Client: Which surface of this Micrococcus endophyticus acyltransferase does the nanobody cover?

The target sequence is MKRLPTLPPKVRARVRAAENRLRSRATGAHVHPTAWVMRSAWIERGATVGAHSFVNRGVEVAAGAVVTRSTEPNGLYAGVPARRVKDLD

The starting nanobody is QVQLVESGGGLVQAGGSLRLSCAASGFISRSRFRYWYRQAPGKEREWVAAINGSGSLTEYADSVKGRFTISRDNAKNTVYLQMNSLKPEDTAVYYCYVYDGGDYWGQGTQVTVSA

Predicted structure:
């Protein structure tokens, strides 16, 4: 539910980059400024999310994993390069 | 509730082929990924391959890529693992796995690859 007008694209990109920087600092992950990380996604310590990658809803990115592709919803991704190893709730 | 039954294991010479099957009862969701894992003696269970609901997306462990092919037949509620160019290192119990409100594993099928 949105209470404000949709932000301009350049502002939205800066907000996304700032959120990715905050997420990186908070978890010890490396989330590229241009990555898309859905709100319900979990990115573990030491994981990397590459440029233009999409971390979908309900995805968990395991510690040390390197995401270089888009993900399918509700799954655990692990390894280098990251692969879907199991479904999650 | 899902039950999984693997079949198709056996003894084969190195370089040979086997096709494993995993029949699922009561599983008809097209959205669930299906997985193959294996466990060799003295080792932890290892992820081998994954396939999405439609069969359009597959993923493989590096150790089997190019030799193993996962596929599915949704009409039969069955997943397959075609294993070609088998090596002694592929010797393991092979398990199929799915999540549907909980983790479901088959009982496994033994694959033994002799030199």
């Amino acid at each position: 539910m949105k209470r404000l007008p949709t932000l301009p694209p350049k502002v939205r990109a800066r907000v996304r980059a700032a959120e990715n920087r905050l997420r990186s600092r908070a978890t010890g992950a490396h989330v590229h400024p241009t990555a898309w990380v859905m709100r319900s996604a979990w990115i573990e310590r030491g994981a990397t999310v590459g440029a233009h990658s999409f971390v979908n809803r309900g995805v968990e990115v395991a510690a040390g994993a390197v995401v270089t592709r888009s993900t399918e919803p509700n799954g655990l991704y692990a390894g280098v390069p990251a692969r879907r190893v199991k479904d999650l709730d | 509730q899902v039950q999984l039954v693997e079949s198709g294991g056996g003894l084969v010479q190195a370089g040979g082929s086997l096709r494993l099957s995993c029949a699922a009862s009561g599983f008809i969701s097209r959205s669930r990924f299906r997985y193959w894992y294996r466990q060799a003696p003295g080792k932890e269970r290892e992820w081998v391959a994954a396939i999405n609901g439609s069969g359009s997306l597959t993923e493989y462990a590096d150790s089997v890529k190019g030799r193993f092919t996962i596929s599915r037949d949704n009409a039969k509620n069955t997943v397959y693992l075609q294993m070609n160019s088998l090596k002694p290192e592929d010797t393991a119990v092979y398990y199929c796995y799915v999540y549907d409100g909980g983790d479901y594993w088959g009982q496994g099928t033994q694959v033994t690859v002799s030199a």

Consultant: It mainly covers a strand near the end of the target sequence, R83 to D87, and the loop residues E72 and D89. The patch is highly charged, with basic R83, R84 and K86 alongside three acidic residues. All structures and binding effects here are computed predictions, not measurements. Numbering runs sequentially along each chain, without an antibody scheme.

Client: What does the first step, E59R with Y97D, do to the binder?

Consultant: It is predicted to weaken binding. E59 in CDR2 lies against target R83 and hydrogen-bonds to the R84 backbone, while Y97 in CDR3 rests on target K86. The variant has no reliable pose. Arginine may repel R83, but the two substitutions cannot be judged separately.

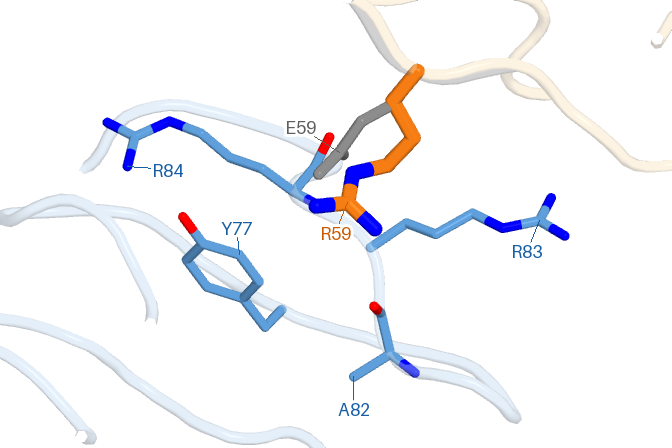
E59R near target R83 and R84, with the old side chain gray, the new one orange and target residues blue. The close-ups each come from a single predicted structure, whose polar contacts are dashed; the description keeps to bonds found in a majority of the models.

Client: What about F33N in CDR1?

Consultant: It scores below the start. F33 lies against target E72 and R84, and its backbone hydrogen-bonds to D87. Asparagine could keep a backbone bond, so losing the broad ring is the likelier cost.

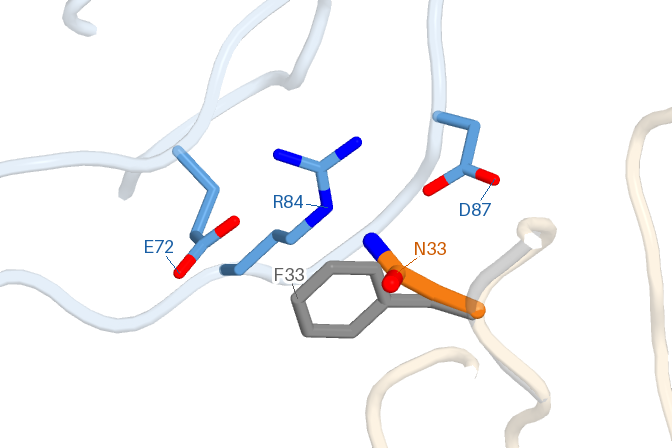
F33N with target E72, R84 and D87.

Client: And F33H with Y97I?

Consultant: The calculation disfavors the pair. Histidine offers target E72 and R84 a smaller, more polar ring, and isoleucine offers K86 no flat face. Either could loosen the packing, though the new contacts are uncertain.

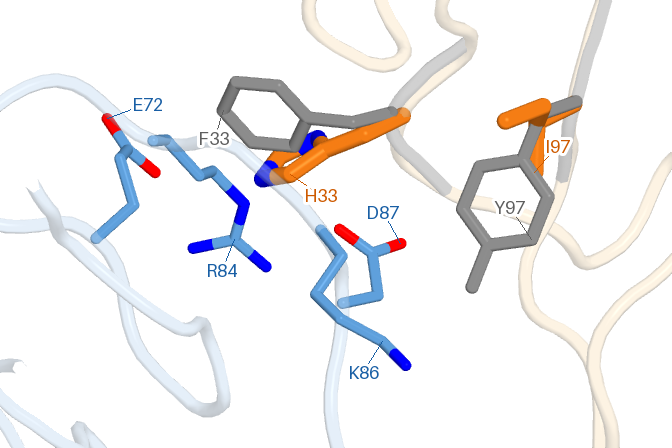
F33H and Y97I with target E72, R84, K86 and D87.

Client: How does E59Y with Y97E fare?

Consultant: It is a poorer predicted binder. It removes an acid beside target R83 and a ring beside K86. Glutamate at 97 might in principle pair with that lysine, but no dependable model shows this.

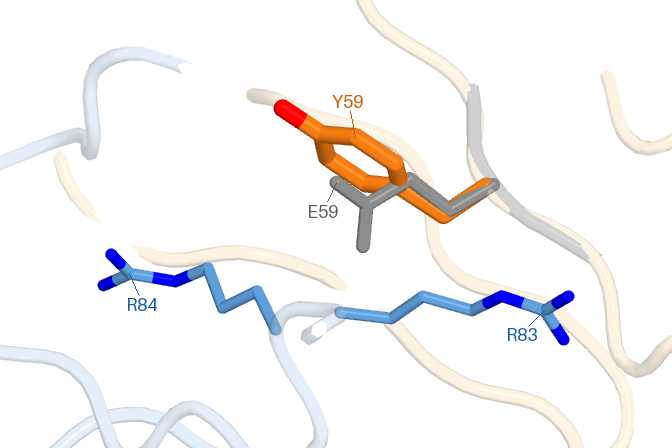
E59Y beside target R83 and R84.

Client: What does Y97K do alone?

Consultant: It gives a predicted loss. Tyrosine can support the long side chain of target K86, whereas lysine probably gives up that packing and brings two positive charges together.

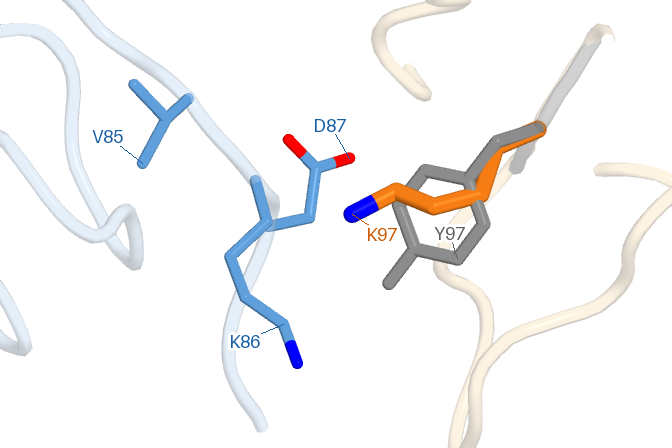
Y97K with target V85, K86 and D87.

Client: And R32F in CDR1?

Consultant: That scores below the start. Binder R32 only grazes target D87, so direct contact explains little. A longer-range attraction to the acidic residues may be lost.

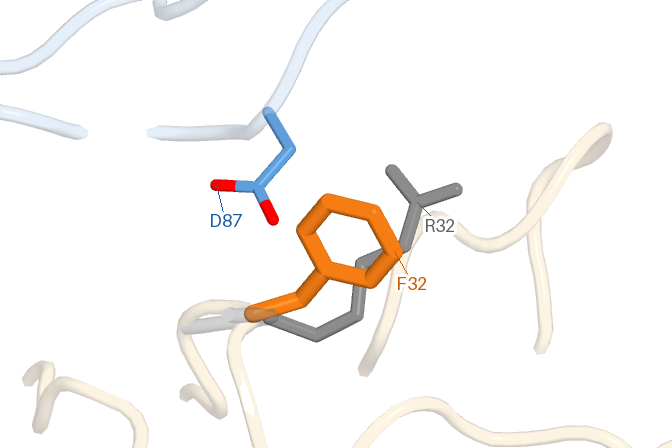
R32F near target D87.

Client: What happens with Y35K, also in CDR1?

Consultant: Binding is predicted to weaken. Y35 lies across target R84, V85 and K86 and hydrogen-bonds to R84 and D87. A flexible, positive lysine seems a poor replacement among those basic side chains.

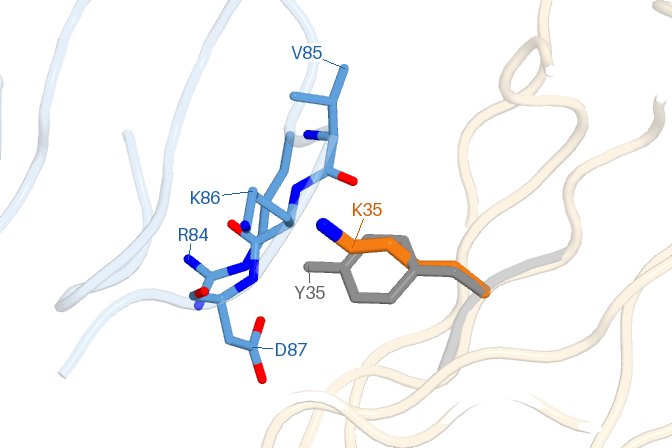
Y35K with target R84 through D87.

Client: And Y35F?

Consultant: It too is disfavored by the calculation. Phenylalanine keeps the ring and lacks only the hydroxyl, which suggests that the tyrosine's hydrogen bonding to the target strand matters.

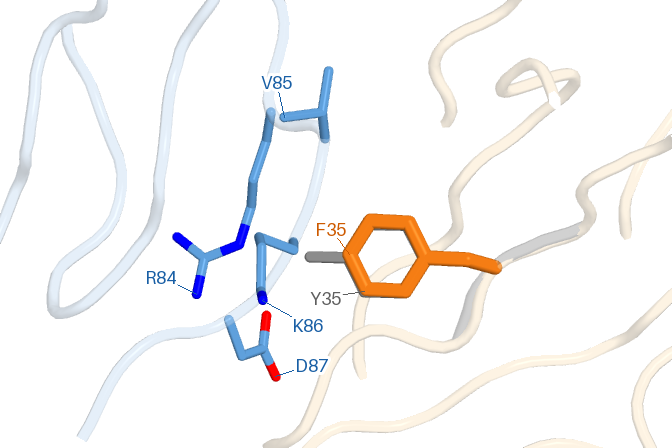
Y35F with target R84 through D87.

Client: What about Y97S with Y99F in CDR3?

Consultant: Together they are a predicted loss. Serine removes the ring against target K86, and phenylalanine removes the hydroxyl from Y99, which rests against target D87 and D89. Their separate effects are unknown.

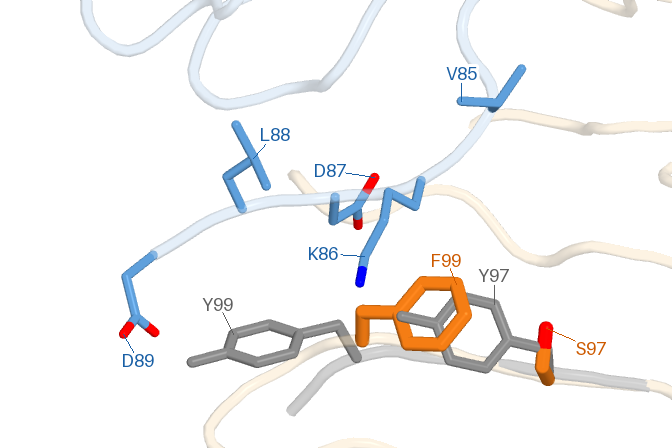
Y97S and Y99F with target V85 through D89.

Client: How does D103Y in CDR3 do?

Consultant: It makes a poorer predicted binder. D103 forms a salt bridge with target K86, and neutral tyrosine cannot supply that charge pairing, which is the probable reason.

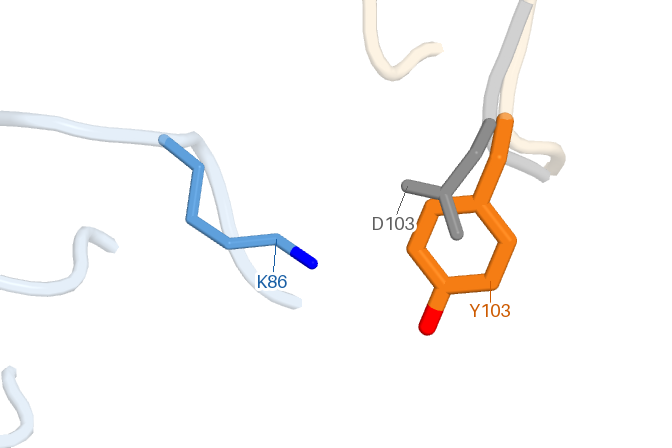
D103Y beside target K86.

Client: And R30S with R32S in CDR1?

Consultant: The pair scores below the start, which remains the best design so far. Binder R30 has no lasting target contact and R32 only brushes D87, so the contacts do not explain this result.

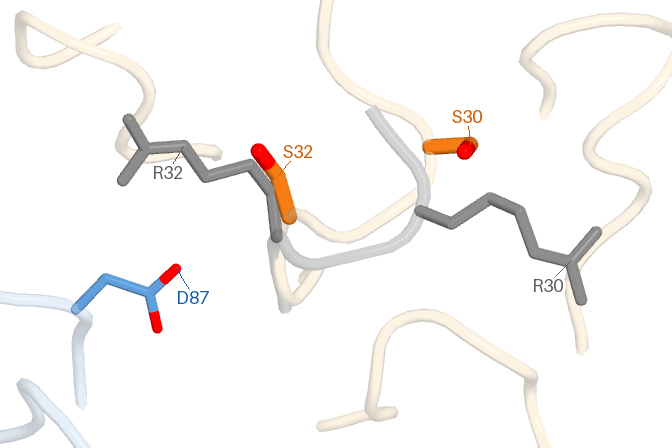
R30S and R32S with target D87.

Client: What comes of L57T in CDR2 with D100E in CDR3?

Consultant: A large predicted gain, and both substitutions carry forward into the best design so far. L57 hardly reaches target E72, whereas T57 hydrogen-bonds to it, and a small hydroxyl-bearing side chain plausibly suits a carboxylate better than leucine does. Position 100 makes no stable target contact before or after. The new bond is thus a tempting explanation, but neither substitution is tested alone.

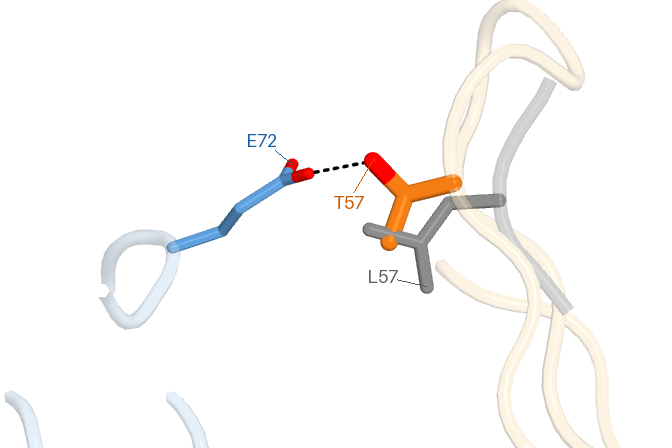
L57T beside target E72.

Client: On that design, what do Y97H and Y99V do?

Consultant: They are predicted to weaken binding greatly. Both tyrosines give way to smaller residues, probably reducing the cover over target K86, D87 and D89, although the variant cannot be placed with confidence.

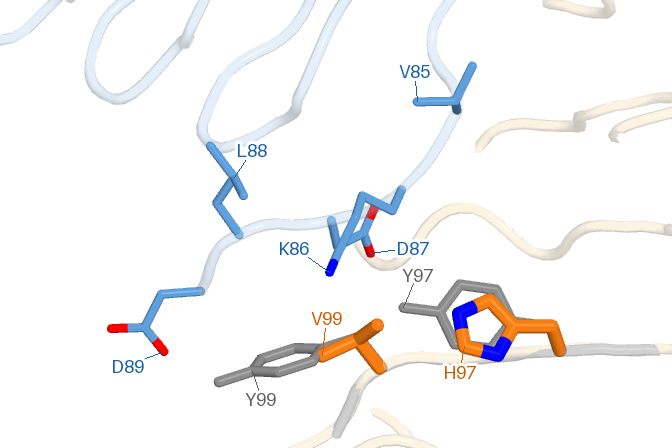
Y97H and Y99V with target V85 through D89.

Client: And T57R with Y99A?

Consultant: That step scores far below the best design so far. It replaces the threonine bonded to target E72 and strips the ring from beside D87 and D89. Arginine might be expected to suit E72, but its own effect cannot be read from this pair.

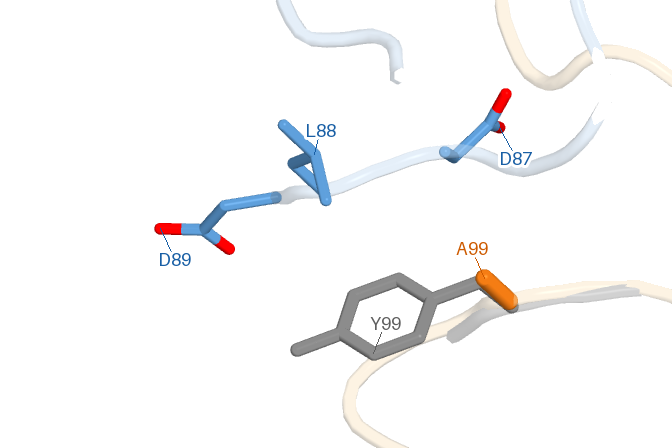
Y99A with target D87, L88 and D89.

Client: What about Y35L?

Consultant: The calculation strongly disfavors it. Leucine is hydrophobic, but has neither the flat ring nor the hydroxyl that Y35 presents to the target strand. Together with the lysine and phenylalanine results, this suggests a need for tyrosine specifically.

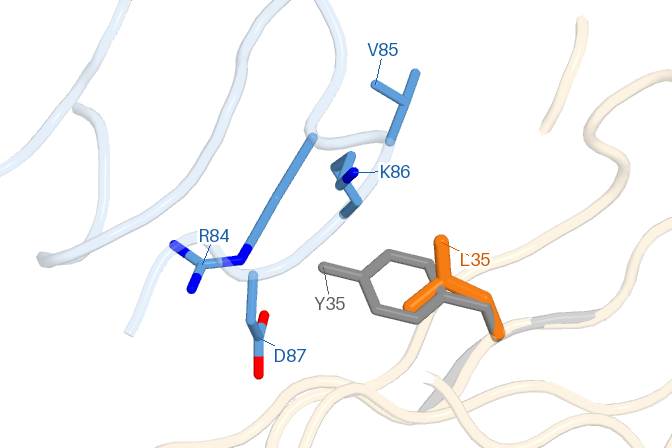
Y35L with target R84 through D87.

Client: How does Y99H fare?

Consultant: It is a better predicted binder and becomes the best design so far. Tyrosine rests against target D87 and D89, while histidine stays against D87 and hydrogen-bonds to D89. A compact ring with a nitrogen donor appears to suit this acidic corner. The salt bridge from binder D103 to target K86, seen in the starting design, also returns.

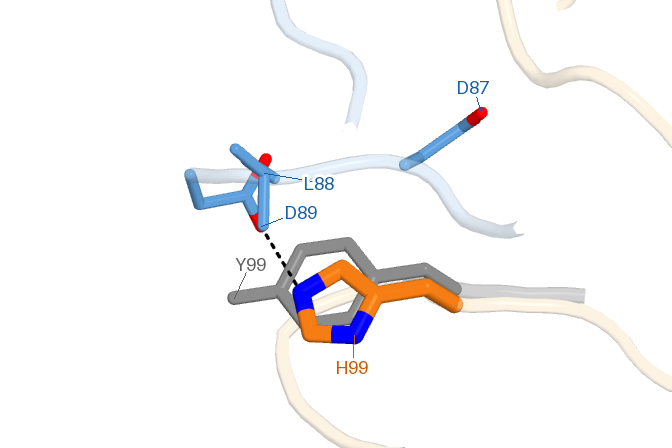
Y99H with target D87, L88 and D89.

Client: And A50K in CDR2?

Consultant: It brings a large predicted loss. A50 makes only glancing contact with target R84. A long, positive lysine may crowd the interface or repel that arginine, though there is no trustworthy pose to confirm either.

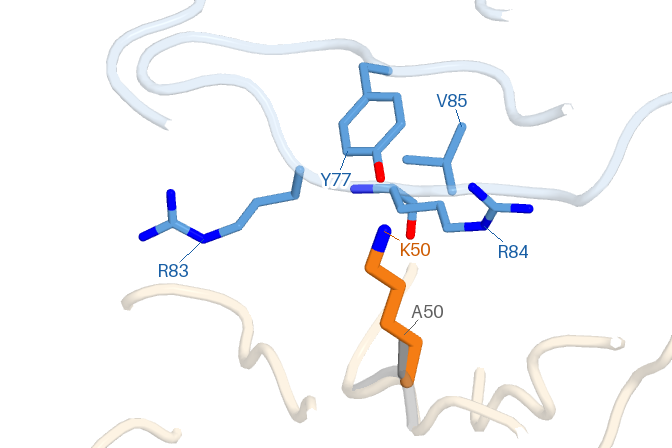
A50K with target Y77, R83, R84 and V85.

Client: Which design is best overall?

Consultant: The one carrying L57T, Y99H and D100E. It scores far above the start, and its interface is predicted with moderate confidence.

Its sequence is QVQLVESGGGLVQAGGSLRLSCAASGFISRSRFRYWYRQAPGKEREWVAAINGSGSTTEYADSVKGRFTISRDNAKNTVYLQMNSLKPEDTAVYYCYVHEGGDYWGQGTQVTVSA

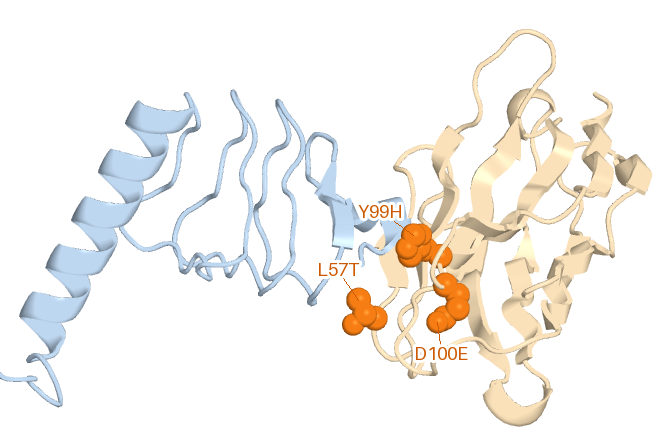
The whole final complex, with the target pale blue, the binder pale orange and the side chains that differ from the start as orange spheres.

Client: So what does this target want from a binder?

Consultant: The predictions favor aromatic side chains along the target strand, backed by hydrogen bonds to its backbone. Binder Y35 is central, using both ring and hydroxyl. F33 covers target E72 and R84, and Y97 supports target K86. Framework residues Y37 and W47 bond to the target backbone in the model, though no step varies them.

Around that core, the predictions favor polar partners matched to the target's charges. These are acids at binder 59 and 103 for target R83 and K86, histidine at 99 for D89, and threonine at 57 for E72, with the caveat that T57 arrives together with E100. In the final model, binder N52 also hydrogen-bonds to target E72, and binder R32 forms a salt bridge with D89.

The calculation disfavors lysine at binder 35, 50 or 97, near the target's basic residues, and every variant that gives up a ring at 33, 35, 97 or 99. Several of those variants carry two substitutions, so the case for keeping a ring is clearest at 33, 35 and 97.